The starting design was a 125-residue nanobody modelled against an Fe(2+)-trafficking protein from a Chloroflexota bacterium. All structures and binding changes described here were predicted by computer, not measured.

Target: MHWSRCGGGRDRGRAHAGGTITGTLEIVCRRCGQRKQAFASAPLPGKWGAIVREQTCPDCWREWVDEQTRVINHEHLQPSQPAHRAVLYERMAAFLKLER

Starting nanobody: DVQLVESGGGSVQAGGSLRLSCAASGKTLSAAVVGWFRQAPGKEREGVAAGHLLFGFIYYADSVKGRFTVSLDNAENTVYLQMNSLKPEDTALYYCAASDDDVDRLLDPSEYDYWGQGTQVTVSS

Predicted starting complex, target first:
Amino acid sequence: MHWSRCGGGRDRGRAHAGGTITGTLEIVCRRCGQRKQAFASAPLPGKWGAIVREQTCPDCWREWVDEQTRVINHEHLQPSQPAHRAVLYERMAAFLKLER
Amino acid sequence: DVQLVESGGGSVQAGGSLRLSCAASGKTLSAAVVGWFRQAPGKEREGVAAGHLLFGFIYYADSVKGRFTVSLDNAENTVYLQMNSLKPEDTALYYCAASDDDVDRLLDPSEYDYWGQGTQVTVSS
Repeated sequence: MHWSRCGGGRDRGRAHAGGTITGTLEIVCRRCGQRKQAFASAPLPGKWGAIVREQTCPDCWREWVDEQTRVINHEHLQPSQPAHRAVLYERMAAFLKLER
Repeated sequence: DVQLVESGGGSVQAGGSLRLSCAASGKTLSAAVVGWFRQAPGKEREGVAAGHLLFGFIYYADSVKGRFTVSLDNAENTVYLQMNSLKPEDTALYYCAASDDDVDRLLDPSEYDYWGQGTQVTVSS
């Protein structure tokens, strides 16, 4: 294997300690700190989707989906507006401890 | 590859209801921007309802607001358009569409990457 080399290297969906049975990569989730199986495909579109796929486990993503509702209600956001979606993405990044 | 298949069209009297379905393969609709569009003969394709389904918020065209509702069955990877209080001007070929990226103008057909073949809705007076 090689991989990028990787073990090292920040792998793009390749093997790592613990291996993958289904061809899915494991990651260390930035929010919970645990080694978890990564999403097989991004859970939202665009570049934020790529970031979340690499850094967030499905359980923590589910917690963000619940928190998103609270954020929308408390900050009176209208997700149809691009500027308000940008606020949601920043809240998402903070909640999931994402690094860009 | 991504496929979108619409169904549920048909003929109905004015004031009636129909429910359209859009079943997807190759793309998870809850992770996409999804829209319903329609095209009447001789007219430009226009947005009916669209949104980022994860947010649970759908933006509706003024002409359908309060009469049409979008919902998602995530387990079946299928989005629905419930159409109530139908009017003759709702007669059109209805399309489901999805985008790989976030979308600034939700009802603009040029922002969508994947399209179904359409299902015909005919509303008679």

Numbering runs sequentially along each chain and follows no antibody scheme. In CDR1, A31 lay against the target's loop residue P43. CDR2 met a helical surface, where L54 packed on the target's W61 and made a backbone hydrogen bond to Q68, and F55 sat against Q68, L88 and Y89. Nearby, F57 covered the target's P79 and S80, and Y59 also touched S80.

In CDR3, D102 formed a salt bridge with the target's R85 and a hydrogen bond to Y89, while the backbone of V103 hydrogen-bonded to R85. D104 and L106 rested on the target's P82 and S80, respectively.

## H52D

The first variant put aspartate in place of CDR2's H52, which only grazed the target's P45 and Y89. It ranked lower than the start and was dropped. No reliable pose emerged, but a carboxylate may be costly to desolvate between a proline and an aromatic ring.

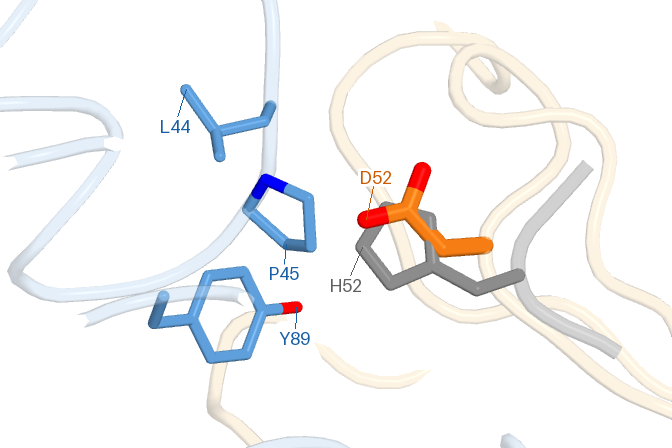
H52D near the target's L44, P45 and Y89, with the old side chain gray, the new one orange and target residues blue. These views use one predicted model apiece and draw its polar contacts as dashes; only those that persist from model to model count as bonds in the text.

## A31K and F55L

These mutations changed A31, on the target's P43, and F55, against its Q68, L88 and Y89. Computed binding went down, and the pair was discarded. The complex was too uncertain to interpret, so either the long, charged lysine or the loss of the aromatic ring could have been responsible.

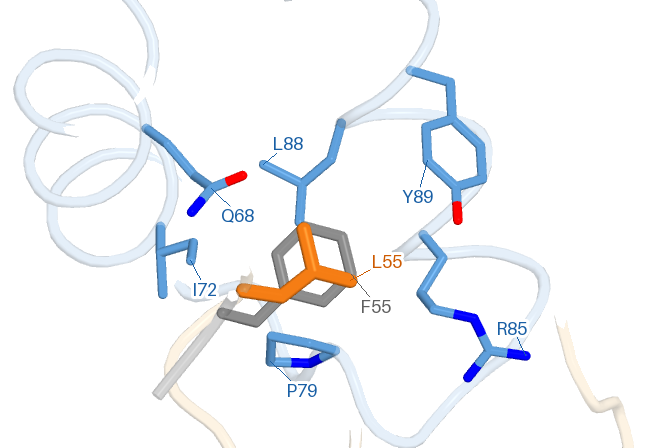
F55L laid onto the earlier pose, with the target's Q68, I72, P79, R85, L88 and Y89.

## V103M

V103 in CDR3 met the target's R85 through its backbone. Methionine was predicted to be tolerated, with no real gain, so valine stayed. The hydrogen bond survived, as one might expect of a main-chain contact, and the binder's D102 picked up packing on the target's Y89.

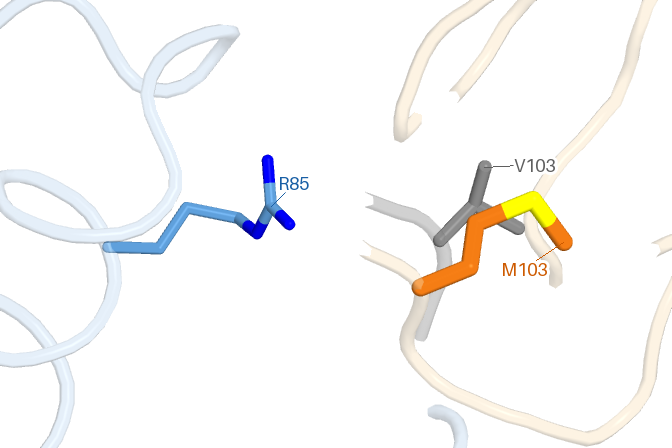
V103M beside the target's R85.

## F55P and F57I

Both CDR2 phenylalanines were replaced, F55 from the target's Q68, L88 and Y89, and F57 from its P79 and S80. The variant was expected to be a weaker binder and was set aside. Its placement was uncertain. Losing two rings removes much packing surface, and proline could also distort the loop, but these effects could not be separated.

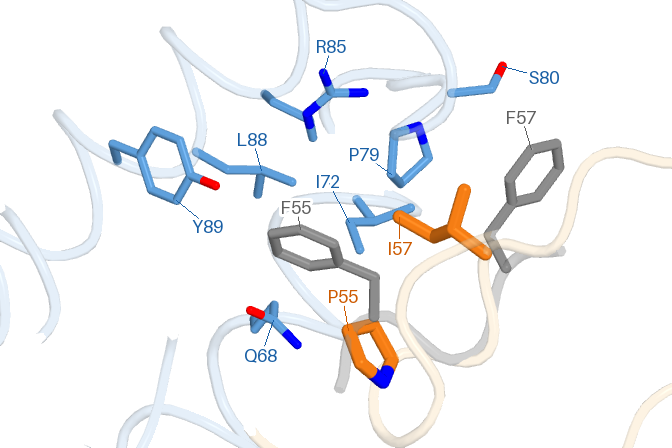
F55P and F57I laid onto the earlier pose, with the target's Q68, I72, P79, S80, R85, L88 and Y89.

## D101I

D101 in CDR3 lightly brushed the target's P45 and G46. Isoleucine here was predicted to be damaging and was not kept. There was no dependable pose to explain this, though a branched hydrophobe may suit this loop position less than a polar group does.

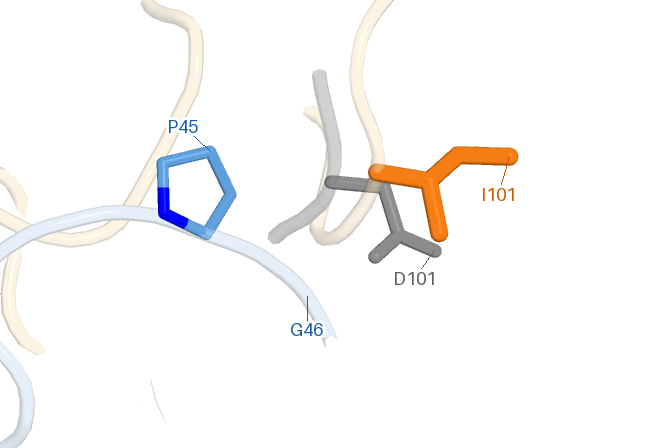
D101I near the target's P45 and G46.

## F55K

This time F55, the ring against the target's Q68, L88 and Y89, was changed alone. Lysine was predicted to weaken binding, so phenylalanine remained. The pose was unresolved, but the likely problem was trading a broad nonpolar face for a flexible, charged chain in a largely hydrophobic site.

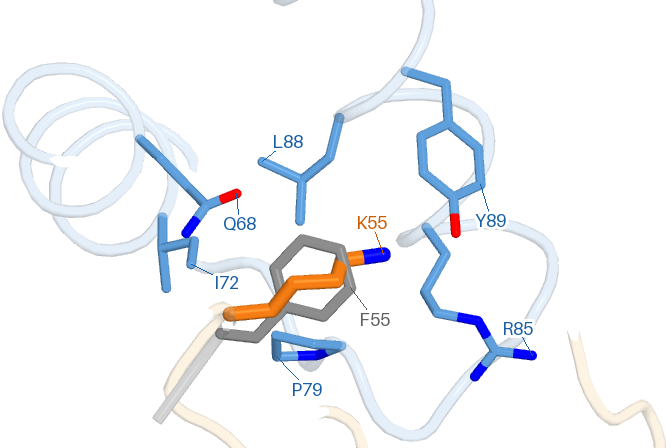
F55K laid onto the earlier pose, with the target's Q68, I72, P79, R85, L88 and Y89.

## A31M

Methionine replaced the alanine whose methyl group rested on the target's P43. The variant ranked lower and went no further. It could not be placed with confidence, and one possibility is that the site had little room for a longer side chain.

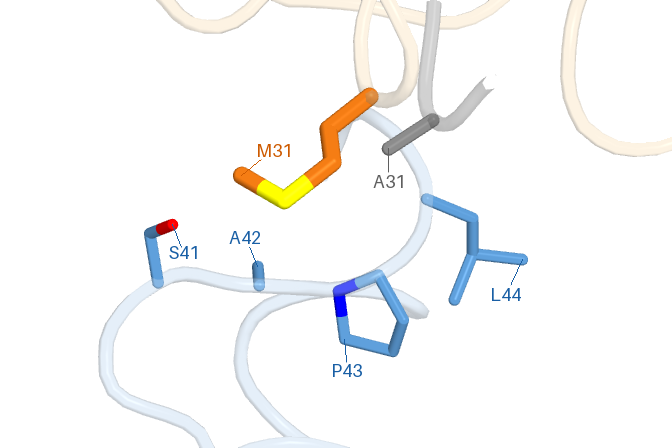
A31M beside the target's S41, A42, P43 and L44.

## H52K

Lysine was tried at H52, on the fringe of the target's P45 and Y89. Computed binding fell, and histidine was retained. No trustworthy pose resulted. Since aspartate had also ranked lower, the site may disfavor charge of either sign.

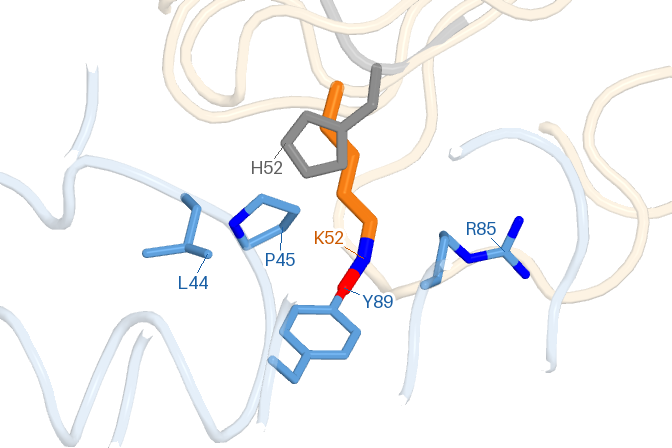
H52K with the target's L44, P45, R85 and Y89.

## H52N and D101E

This variant altered two light contacts, H52 by the target's P45 and Y89, and D101 by its P45 and G46. Together the mutations were predicted to weaken binding, and they were not adopted. With the structure in doubt, this variant alone could not show which mattered.

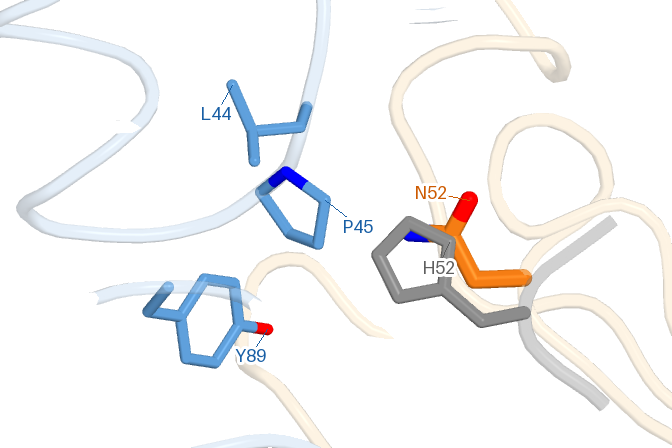
H52N near the target's L44, P45 and Y89.

## D101E

Next, D101 was lengthened to glutamate on its own, at the edge of the target's P45 and G46. Computed binding was essentially unchanged, and aspartate stayed. The pose remained uncertain, but keeping the acid appeared acceptable where isoleucine had not. That pointed to H52N as the likelier liability in the preceding pair.

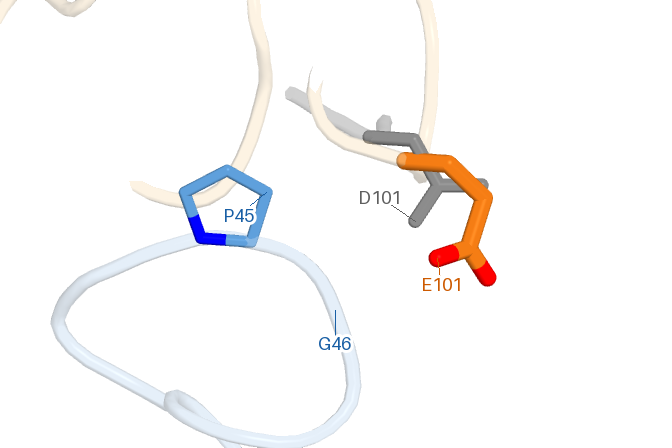
D101E near the target's P45 and G46.

## H52R

Arginine took the place of H52 and its faint contacts with the target's P45 and Y89. This was predicted to be damaging, and the start remained the working design. Again there was no reliable pose. A large cation could be hard to accommodate here, especially with the target's R85 nearby.

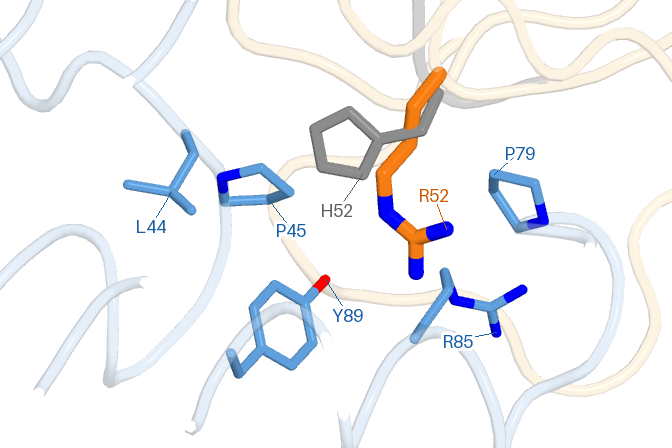
H52R laid onto the earlier pose, with the target's L44, P45, P79, R85 and Y89.

## H52L

Leucine was then substituted for H52, the histidine skimming the target's P45 and Y89. The variant ranked higher and became the working design. L52 only grazed the target's Y89, so added contacts did not explain the gain. Set against aspartate, asparagine, lysine and arginine, it suggested that this position prefers a nonpolar side chain, perhaps because it is partly shielded from water.

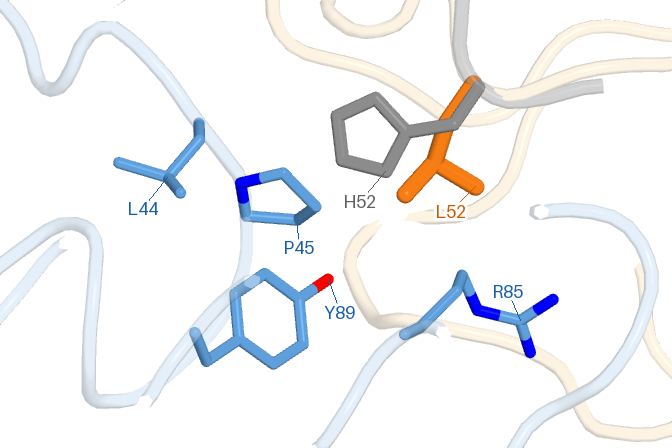
H52L with the target's L44, P45, R85 and Y89.

## A31I

With L52 in place, isoleucine was introduced at A31, against the target's P43. The result was expected to be a weaker binder, so alanine stayed. Although the pose was uncertain, branching close to the backbone could plausibly crowd the target's loop.

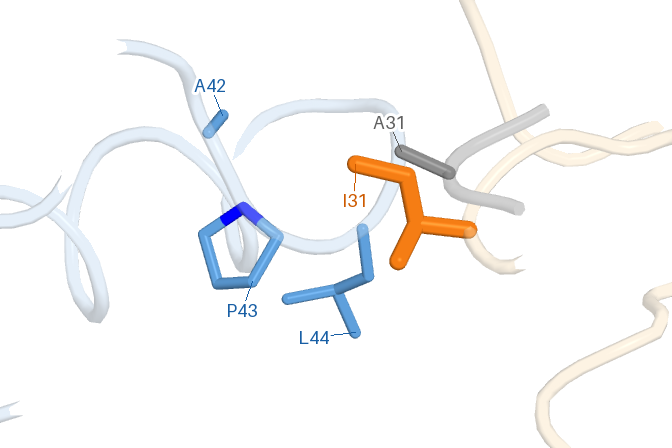
A31I beside the target's A42, P43 and L44.

## L54I

In the working design, L54 packed on the target's L44 and W61 and made a backbone hydrogen bond to Q68. Isoleucine was predicted to strengthen binding and was carried forward. I54 kept the W61 contact and the hydrogen bond but no longer packed on L44. The contacts therefore left the gain unexplained, though the different branching may have suited the shape of CDR2.

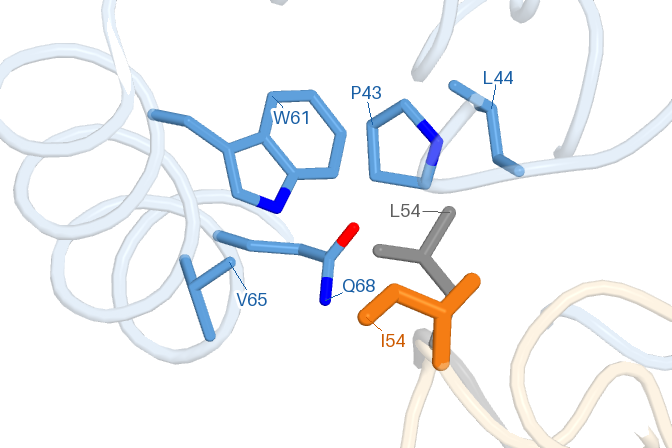
L54I with the target's P43, L44, W61, V65 and Q68.

## A31P

Proline was tested at A31, still the binder's contact with the target's P43. Computed binding went down, and the mutation was left out. P31 packed on both P43 and the target's L44, so touching more residues was no guarantee of a higher rank. Every replacement tried here was larger than alanine, suggesting a tight fit, and proline may also have strained CDR1.

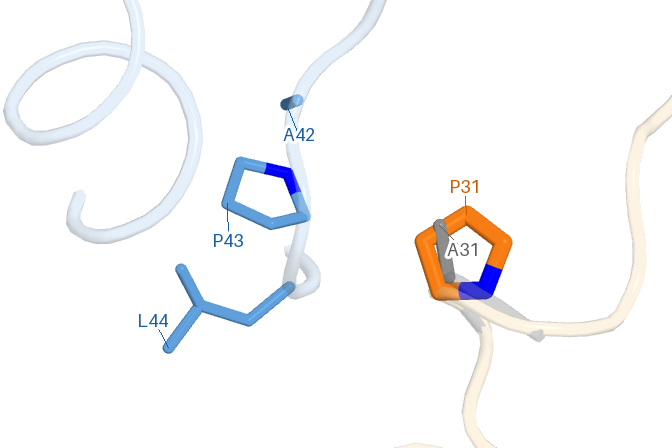
A31P with the target's A42, P43 and L44, the old binder laid onto the new pose.

## S30R and F57H

S30 in CDR1 made only marginal contact with the target's P43, while F57 in CDR2 lay over its P79 and S80. The double mutation was predicted to be advantageous, and both changes entered the working design. R30 just reached the target's V65, and H57 packed on its I72 and P79, leaving S80. The binder's L52 gained packing on the target's R85 as D102 lost it. A small resettling of the interface may have helped, but neither mutation could be credited alone.

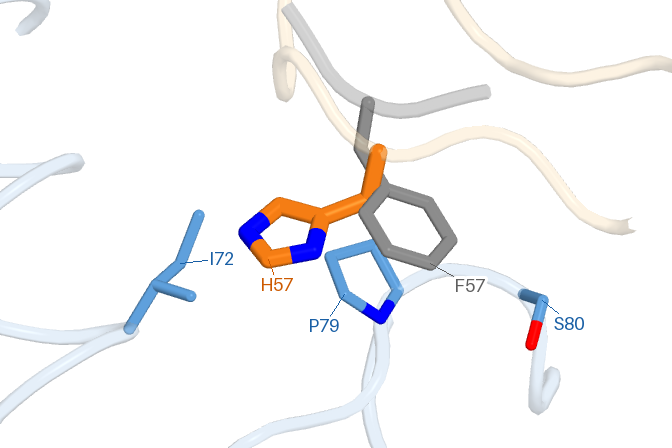
F57H with the target's I72, P79 and S80.

## V33S

V33 in CDR1 sat at the margin of the target's P45. With serine there, computed binding went up, and the mutation was kept. S33 still made little contact with P45, but the binder's D104 regained packing on the target's P82 and formed a salt bridge with R85. The benefit was probably indirect, with the smaller side chain perhaps letting CDR3 settle differently.

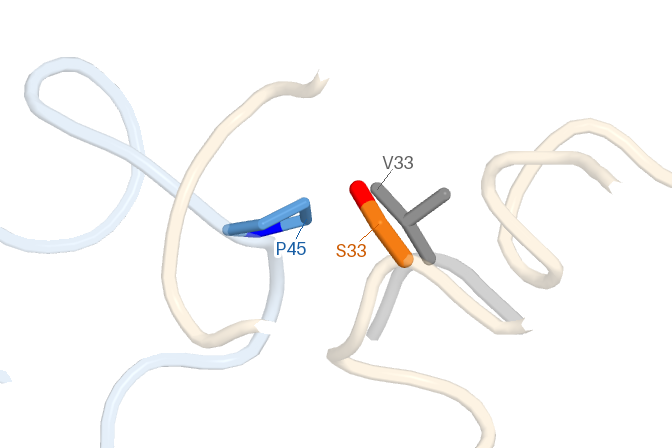
V33S near the target's P45.

## The resulting design

The best design overall carried S30R, V33S, H52L, L54I and F57H. It ranked far higher than the start, and its interface was predicted with confidence.

Final nanobody: DVQLVESGGGSVQAGGSLRLSCAASGKTLRAASVGWFRQAPGKEREGVAAGLLIFGHIYYADSVKGRFTVSLDNAENTVYLQMNSLKPEDTALYYCAASDDDVDRLLDPSEYDYWGQGTQVTVSS

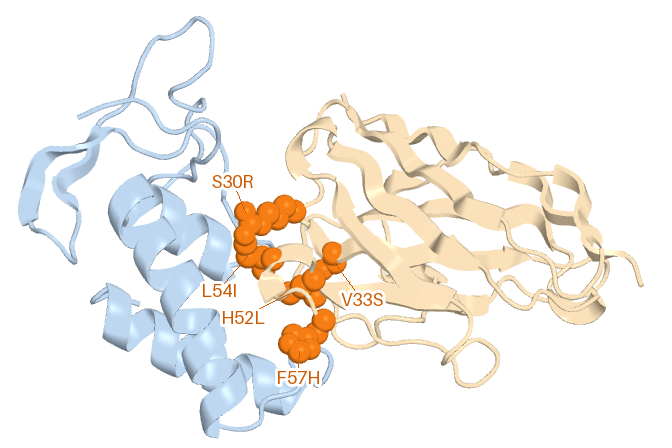
The whole final complex, with the target pale blue, the binder pale orange and side chains that differ from the start as orange spheres.

## What this target wants

The predictions favored a hydrophobic center in CDR2. Binder F55 lay against the target's Q68, P79, R85, L88 and Y89, and every variant lacking that ring ranked lower. Leucine suited position 52, finally packing on the target's P45 and R85, and isoleucine suited position 54, against W61. Histidine at 57 fitted on the target's I72 and P79, though it was only tested alongside R30.

In CDR3, the modelled interface relied on the acids D102 and D104 pairing with the target's R85, with D102 also hydrogen-bonding to Y89. Backbone hydrogen bonds joined binder I54, D100 and V103 to the target's Q68, G46 and R85, while binder Y59 and L106 covered S80. The roles of the two acids were inferred from structure, as neither was mutated.

Near the target's P43 to G46 loop, the predictions favored small binder residues, alanine at 31 and serine at 33, plus an acid at 101. They argued against extra bulk at 31, charge at 52, isoleucine at 101 and loss of the aromatic ring at 55.